# Side-chain preferences of a nanobody against a Cardiobacterium YqcC-like protein

The site on this YqcC-like domain-containing protein from Cardiobacterium posed a problem of mixed chemistry. Its helices and loops placed aromatic and aliphatic side chains beside acidic and basic ones, so a binder had to cover nonpolar surface while accommodating charges of both signs. All structures and binding effects described here were computed, and none was measured.

Target sequence: MNALEHMHELLAALELALLEAGWWGDASPDDAALTSIEPFCVDTLRFSEWLQWVYIPKMRDYIASQGALPERSGLLAIAEEAWRGSAEDTRGLLLVMRALDGLVNNDAATPQHLQEVRRRYQRH

Starting nanobody (VHH) sequence: QLQLVESGGGLVQAGGSMRLSCAASGTIDFYIMGWHRQAPGKQRELVAKILWGSTKYDDSVKGRFTISRDNTKNTVYLQMNSLKVEDTAVYYCAARSFFEPDWDYWGQGTQVTVSS

Folding the sequences together gives this model.
Amino acid sequence: MNALEHMHELLAALELALLEAGWWGDASPDDAALTSIEPFCVDTLRFSEWLQWVYIPKMRDYIASQGALPERSGLLAIAEEAWRGSAEDTRGLLLVMRALDGLVNNDAATPQHLQEVRRRYQRH
Amino acid sequence: QLQLVESGGGLVQAGGSMRLSCAASGTIDFYIMGWHRQAPGKQRELVAKILWGSTKYDDSVKGRFTISRDNTKNTVYLQMNSLKVEDTAVYYCAARSFFEPDWDYWGQGTQVTVSS
Repeated sequence: MNALEHMHELLAALELALLEAGWWGDASPDDAALTSIEPFCVDTLRFSEWLQWVYIPKMRDYIASQGALPERSGLLAIAEEAWRGSAEDTRGLLLVMRALDGLVNNDAATPQHLQEVRRRYQRH
Repeated sequence: QLQLVESGGGLVQAGGSMRLSCAASGTIDFYIMGWHRQAPGKQRELVAKILWGSTKYDDSVKGRFTISRDNTKNTVYLQMNSLKVEDTAVYYCAARSFFEPDWDYWGQGTQVTVSS
């Protein structure tokens, strides 16, 4: 499986992880919120909303248009800060954040991260 | 890797106008584009940034500077009006991937000198 196929797999897992946490919304934020110029739309969206409505669609568009992954990713650190003290179980989301960063950053531990995500989200 | 090349700098009298251009080596659709400047002895500071139709400006340049982009040319512009001596700096075009928190791509800079 190549890196782009792994990314598609992780984006699907991210949708499942957002559903698991109860953070997958049915109504899109307005256009002004989605086009915030601040990093991760920090002024207009919760991090989970940014992941659902901005990150996932934009990464799919990026892959389709560029045929490659971005050069760097720093999602895990932001997720840990955003979800500190959360009442919801974010362990699955944090596994996905770690795997996304590992894949994009070409981290040697990426095969382990991918396996952990598959164990949690790929069942029959 | 995205490469950025600035142009349009030079010498201008106070009160004058100047337009900077930043040509990108590829599509800028997935980047926040920005202009930064560094005056002698000062730290580099963000002047203006643009993502699609949204812009944000440093307070010191609001109403005088306008950032814009032409996606068909992968080019970003900084229109500078009512220039002041304190606007003298090296101006850098920068890009931040939509997926990352930091400015990762920088041009080599273009000098803007405002004389009294």

Each round compared one mutation with the baseline, the best design up to that point. Residues were numbered sequentially along each chain, without an antibody numbering scheme, and all mutations were in the binder.

1. Y105E replaced a CDR3 tyrosine that hydrogen-bonded to target Glu71. Predicted affinity was essentially unchanged, and the starting design remained the baseline. The new glutamate formed a salt bridge with target Arg72 but also lay near the negative charge of Glu71, so attraction and repulsion may have cancelled.

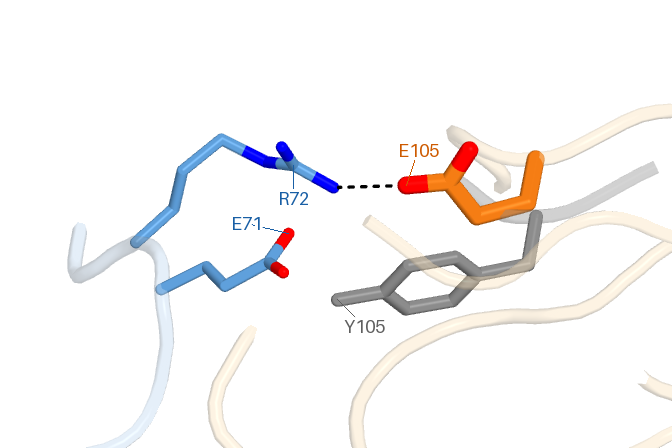
Y105E beside target Glu71 and Arg72, with the old side chain in gray, the new one in orange and target residues in blue. Here and below, any dashes link polar atoms that lie close in one sampled model; the discussion ignores those that don't recur across predictions.

2. Y105N exchanged the same tyrosine, the partner of target Glu71, for a small neutral amide. The calculation again showed no preference, and tyrosine stayed. Asn105 made no lasting contact with the target, which suggested that the original hydrogen bond contributed little.

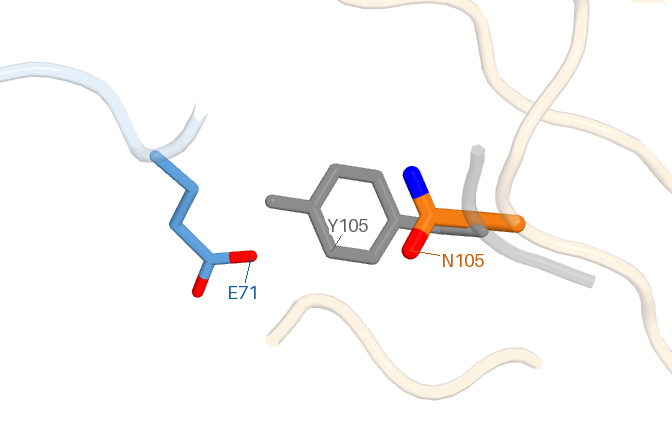
Y105N beside target Glu71.

3. E100K reversed the charge of a CDR3 glutamate that lay against target Arg72 and formed a salt bridge with it. Predicted binding was weaker, and the mutation was dropped. The variant could not be placed reliably on the target, although repulsion between lysine and arginine was a plausible cause.

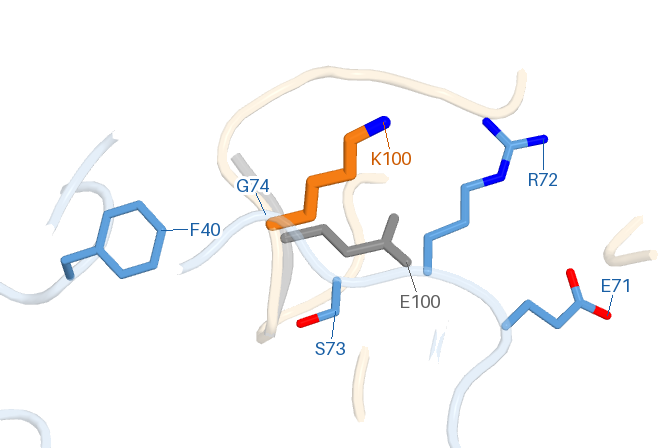
E100K with target Phe40 and the Glu71 to Gly74 segment.

4. F30N put a small polar residue in place of a CDR1 phenylalanine that rested on Asp61 and Tyr62 of a target helix. It was disfavored by the calculation and set aside. The binding geometry was uncertain, but asparagine probably could not replace the broad nonpolar face of the ring.

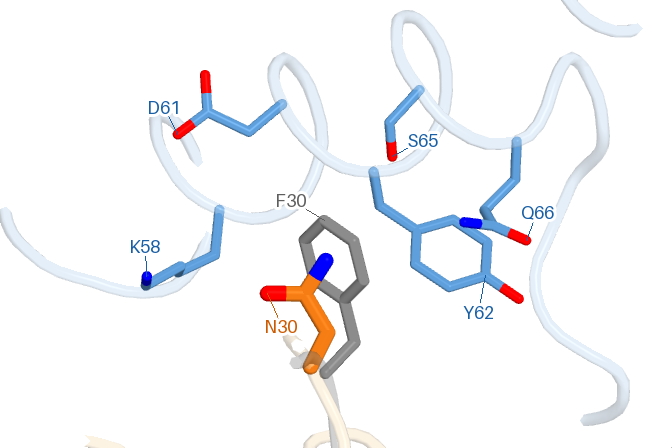
F30N with target Lys58, Asp61, Tyr62, Ser65 and Gln66.

5. F98L substituted leucine for a CDR3 phenylalanine in contact with target Val54 and Lys58. Predicted affinity increased, and the variant became the baseline. Leu98 only grazed target Phe40, Trp50 and Lys58, while binder Gln1 gained a contact with target Glu71. These light contacts did not clearly explain the gain; the smaller side chain may have let the loop settle more easily.

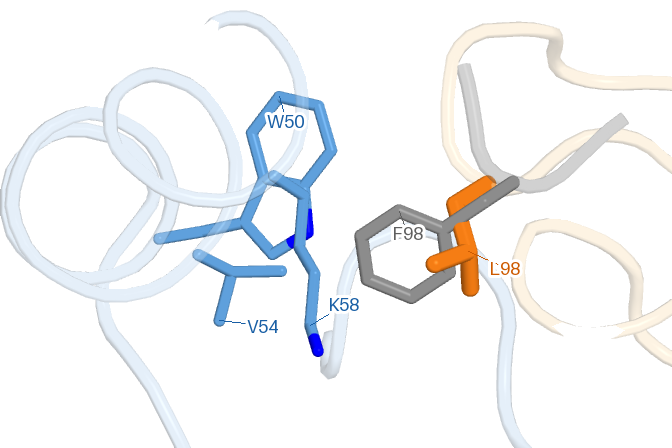
F98L with target Trp50, Val54 and Lys58.

6. I32E introduced a charge in CDR1, where isoleucine lay against target Ile37. Predicted binding was far weaker, so Ile32 was retained. No dependable model of the complex emerged. A carboxylate here would probably lose hydration beside the nonpolar Ile37, and might also be repelled by the adjacent target Glu38.

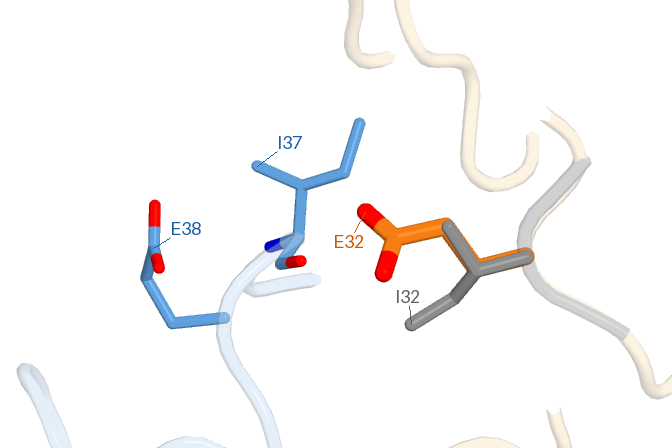
I32E, laid onto the earlier design's pose, with target Ile37 and Glu38.

7. F99E placed glutamate at a CDR3 position where phenylalanine nestled among target Tyr55, Lys58, Met59, Tyr62 and Pro70. The variant came out far behind in the prediction and was discarded. Its placement was unresolved, but this largely hydrophobic pocket seemed ill suited to a charged group, even with Lys58 nearby.

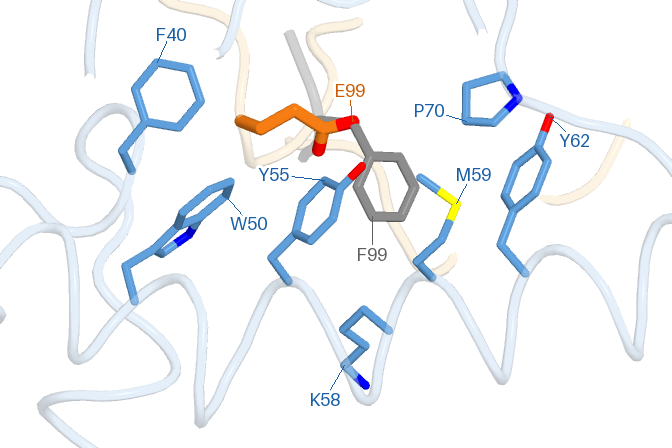
F99E, laid onto the earlier design's pose, with target residues including Tyr55, Lys58, Met59, Tyr62 and Pro70.

8. K49L removed the charge of a CDR2 lysine that touched target Ile37 and formed a salt bridge with target Glu38. The prediction was about level with the baseline, which kept Lys49. Leucine preserved the Ile37 contact, and binder Leu98 settled against target Lys58. Either the salt bridge was worth little or nonpolar contact made up for its loss.

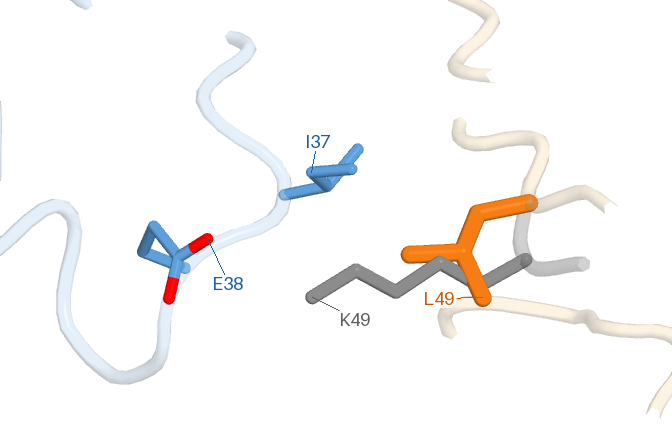
K49L beside target Ile37 and Glu38.

9. F99V put a short, branched side chain in place of the ring enclosed by target Tyr55, Lys58, Met59, Tyr62 and Pro70. Predicted affinity decreased sharply, and Phe99 stayed. The calculation gave no trustworthy arrangement for this variant. Together with round 7, the result implied that nonpolar character alone was insufficient and that the pocket needed the size or flat shape of the ring.

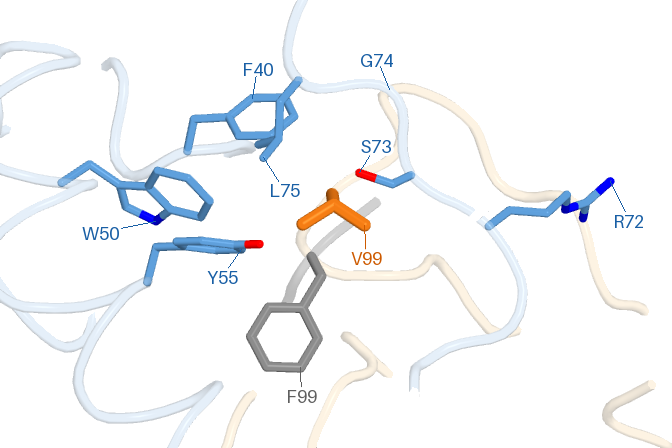
F99V with target Phe40, Trp50, Tyr55 and the Arg72 to Leu75 segment.

10. P101L changed a CDR3 proline that leaned on target Phe40. Predicted binding was about as strong as before, and the mutation was not adopted. Leu101 reached target Pro39, Phe40 and Ile78, and binder Glu100 gained a hydrogen bond to the backbone of target Ser73. The added contact may have been offset by the loss of proline's restraint on the loop.

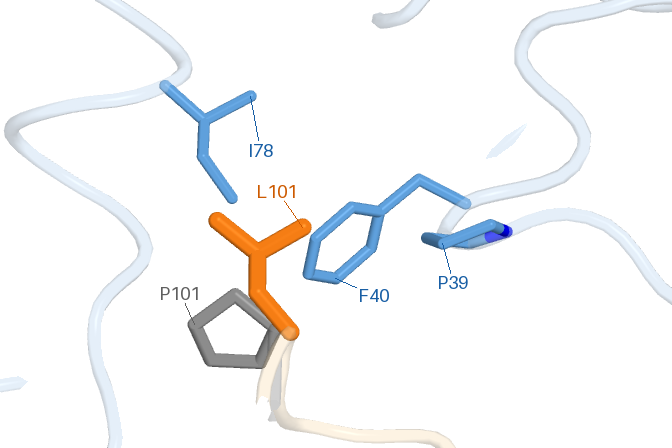
P101L with target Pro39, Phe40 and Ile78.

11. F30L replaced the CDR1 ring lying on target Asp61 and Tyr62 with an aliphatic side chain. The calculation disfavored it, leaving the baseline as it was. Leu30 contacted target Lys58 and Tyr62, while binder Thr27 reached target Tyr62 and Gln66, and the backbone of binder Leu2 hydrogen-bonded to target Glu71. However, binder Gln1 lost Glu71, and Phe99 lost Lys58 and Tyr62. The ring at position 30 may therefore have helped to keep Phe99 seated.

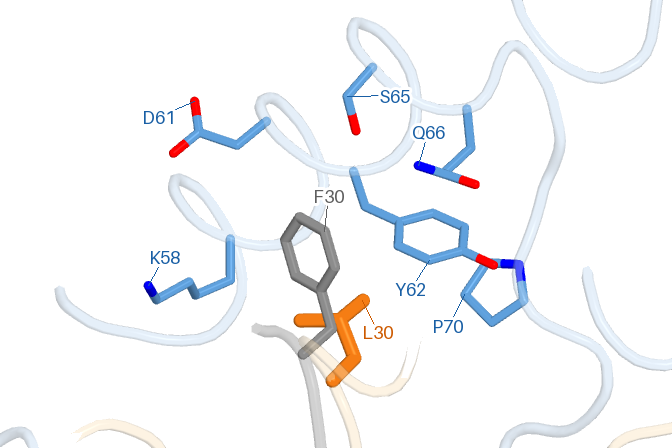
F30L with target residues including Lys58, Asp61, Tyr62 and Gln66.

12. S54K lengthened a CDR2 residue that hydrogen-bonded to the backbone of target Thr35. This variant came out ahead in the prediction, making F98L/S54K the baseline. Lys54 lay along Thr35 and hydrogen-bonded to its side chain and backbone, as well as to the backbone of target Ala32. Binder Leu98 also closed in on target Lys58. Lysine's reach probably let its ammonium group engage oxygens that serine could not.

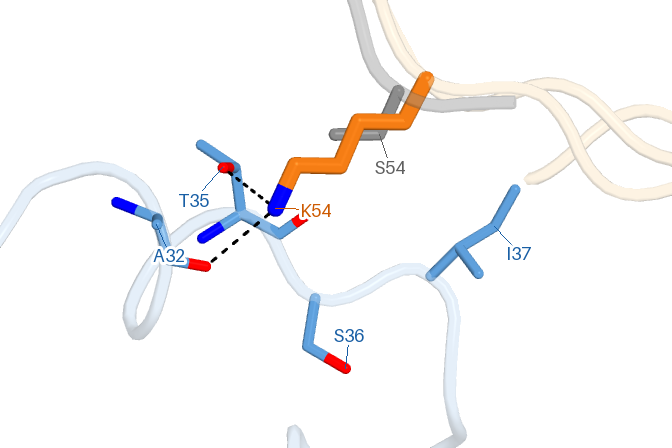
S54K with target Ala32, Thr35, Ser36 and Ile37.

13. I50E introduced an acid at a CDR2 isoleucine that only brushed target Ile37. Predicted affinity decreased, and isoleucine was kept. Glu50 made the same marginal contact, but binder Lys56 no longer rested against Ile37. The effect was probably indirect, with Ile50 supporting the shape of CDR2.

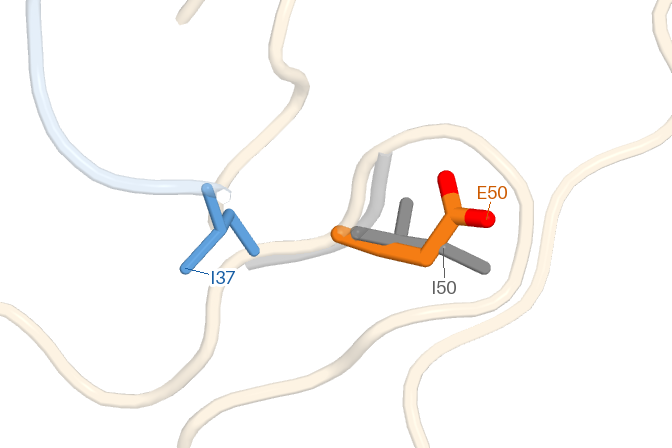
I50E near target Ile37.

14. F30Y added a hydroxyl to the CDR1 ring that contacted target Asp61 and Tyr62. It was neither favored nor disfavored by the calculation, so Phe30 remained. Tyr30 held the Tyr62 contact and hydrogen-bonded to target Asp61 and Ser65. Elsewhere, binder Ile32 gained contact with target Ile37, and Leu98 lost it with target Lys58. Set against asparagine and leucine, this pointed to the aromatic ring as the useful feature, with the new hydrogen bonds perhaps only repaying the cost of displacing water.

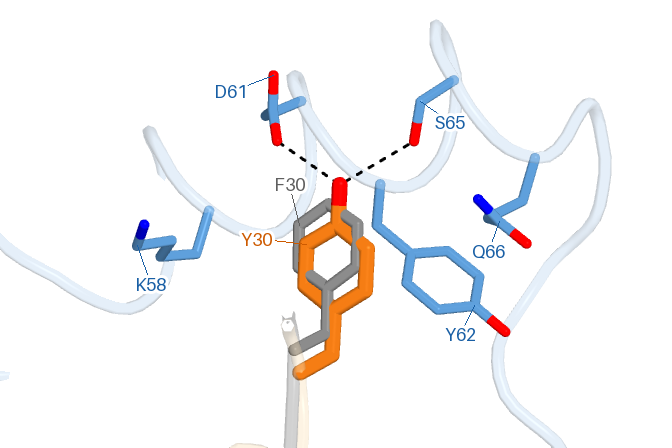
F30Y with target Lys58, Asp61, Tyr62, Ser65 and Gln66.

15. D104W put a bulky indole in place of a CDR3 aspartate that lay against target Arg72 in a salt bridge. Predicted binding was weaker, and the aspartate stayed. Trp104 found no stable partner, although binder Trp103 met Arg72 and Pro101 met target Pro39. Binder Lys54 lost its hydrogen bonds to the target backbone, and Leu98 its contact with target Lys58. Both the missing charge pair and a wider shift of the binder may have contributed.

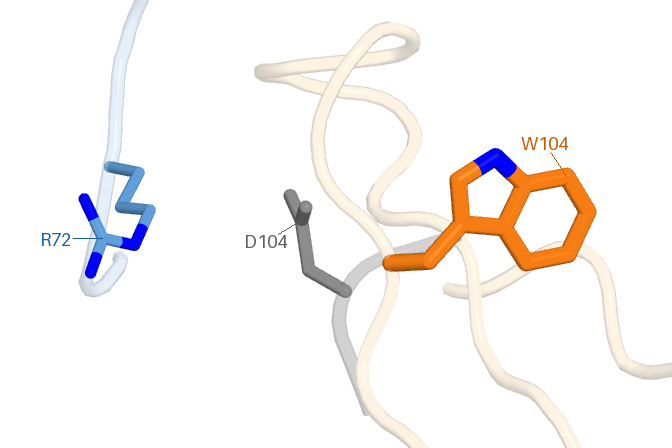
D104W near target Arg72.

16. E100G removed the side chain of the CDR3 glutamate, which in this baseline touched target Arg72 without forming a salt bridge. Predicted affinity increased greatly, and the mutation was carried forward. Gly100 made only glancing contact with target Phe40 and Arg72, while binder Asp102 gained a salt bridge to Arg72. Contacts of binder Leu98 with target Lys58, and of Pro101 with Phe40, were lost. Glycine's small size and flexible backbone may have let the loop bring Asp102 into position, an advantage that the long, positive lysine of round 3 would not have offered.

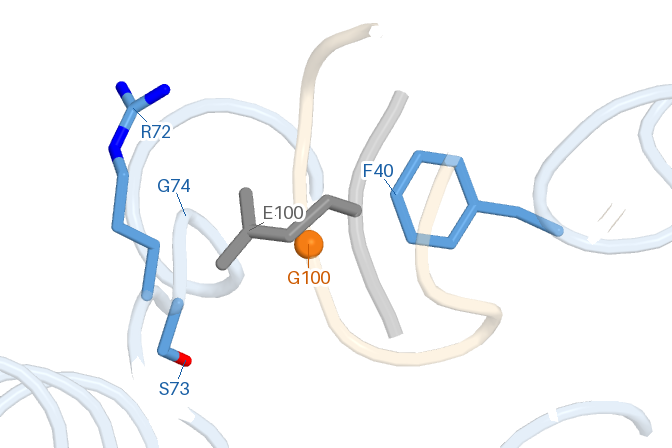
E100G with target Phe40, Arg72, Ser73 and Gly74.

The best design of the series was F98L/S54K/E100G. It came out far ahead of the starting nanobody in the prediction, and its interface was modelled with confidence.

Final sequence: QLQLVESGGGLVQAGGSMRLSCAASGTIDFYIMGWHRQAPGKQRELVAKILWGKTKYDDSVKGRFTISRDNTKNTVYLQMNSLKVEDTAVYYCAARSLFGPDWDYWGQGTQVTVSS

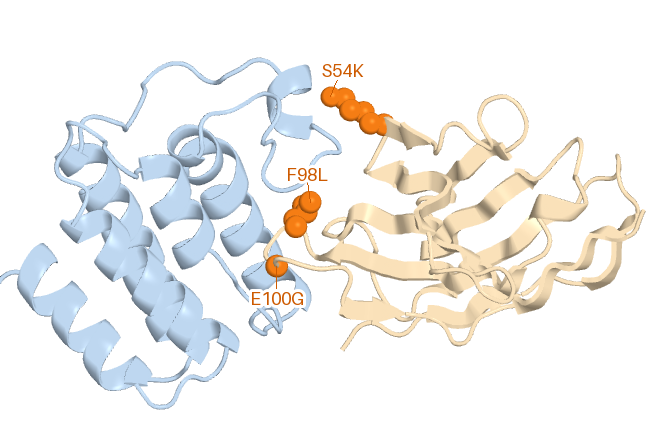
The whole final complex, with the target in pale blue, the binder in pale orange and the side chains that differ from the start as orange spheres.

Overall, the predictions favored a binder that set aromatic rings against the target's helical surface. Binder Phe99 occupied the pocket formed by target Tyr55, Lys58, Met59, Tyr62 and Pro70, and position 30 accepted phenylalanine or tyrosine against Tyr62. More bulk was not always preferred, since leucine outranked phenylalanine at position 98.

Around target Ile37, the favored design offered nonpolar contact from Ile32, Leu51 and the side chains of Lys49, Lys54 and Lys56, with Trp52 nearby against target Thr35 and Lys58. A long hydrogen-bond donor at position 54 suited target Ala32 and Thr35. At target Arg72, the preferred arrangement paired binder Asp102 and Asp104 with the arginine and placed glycine at position 100. Positions 49, 101 and 105 tolerated the replacements tried, and added contacts alone did not ensure stronger predicted binding.

The changes to avoid, according to the predictions, were a small or acidic residue at binder position 99, loss of the ring at 30, an acid in place of Ile32 or Ile50, a positive charge at 100 and a bulky neutral group in place of Asp104.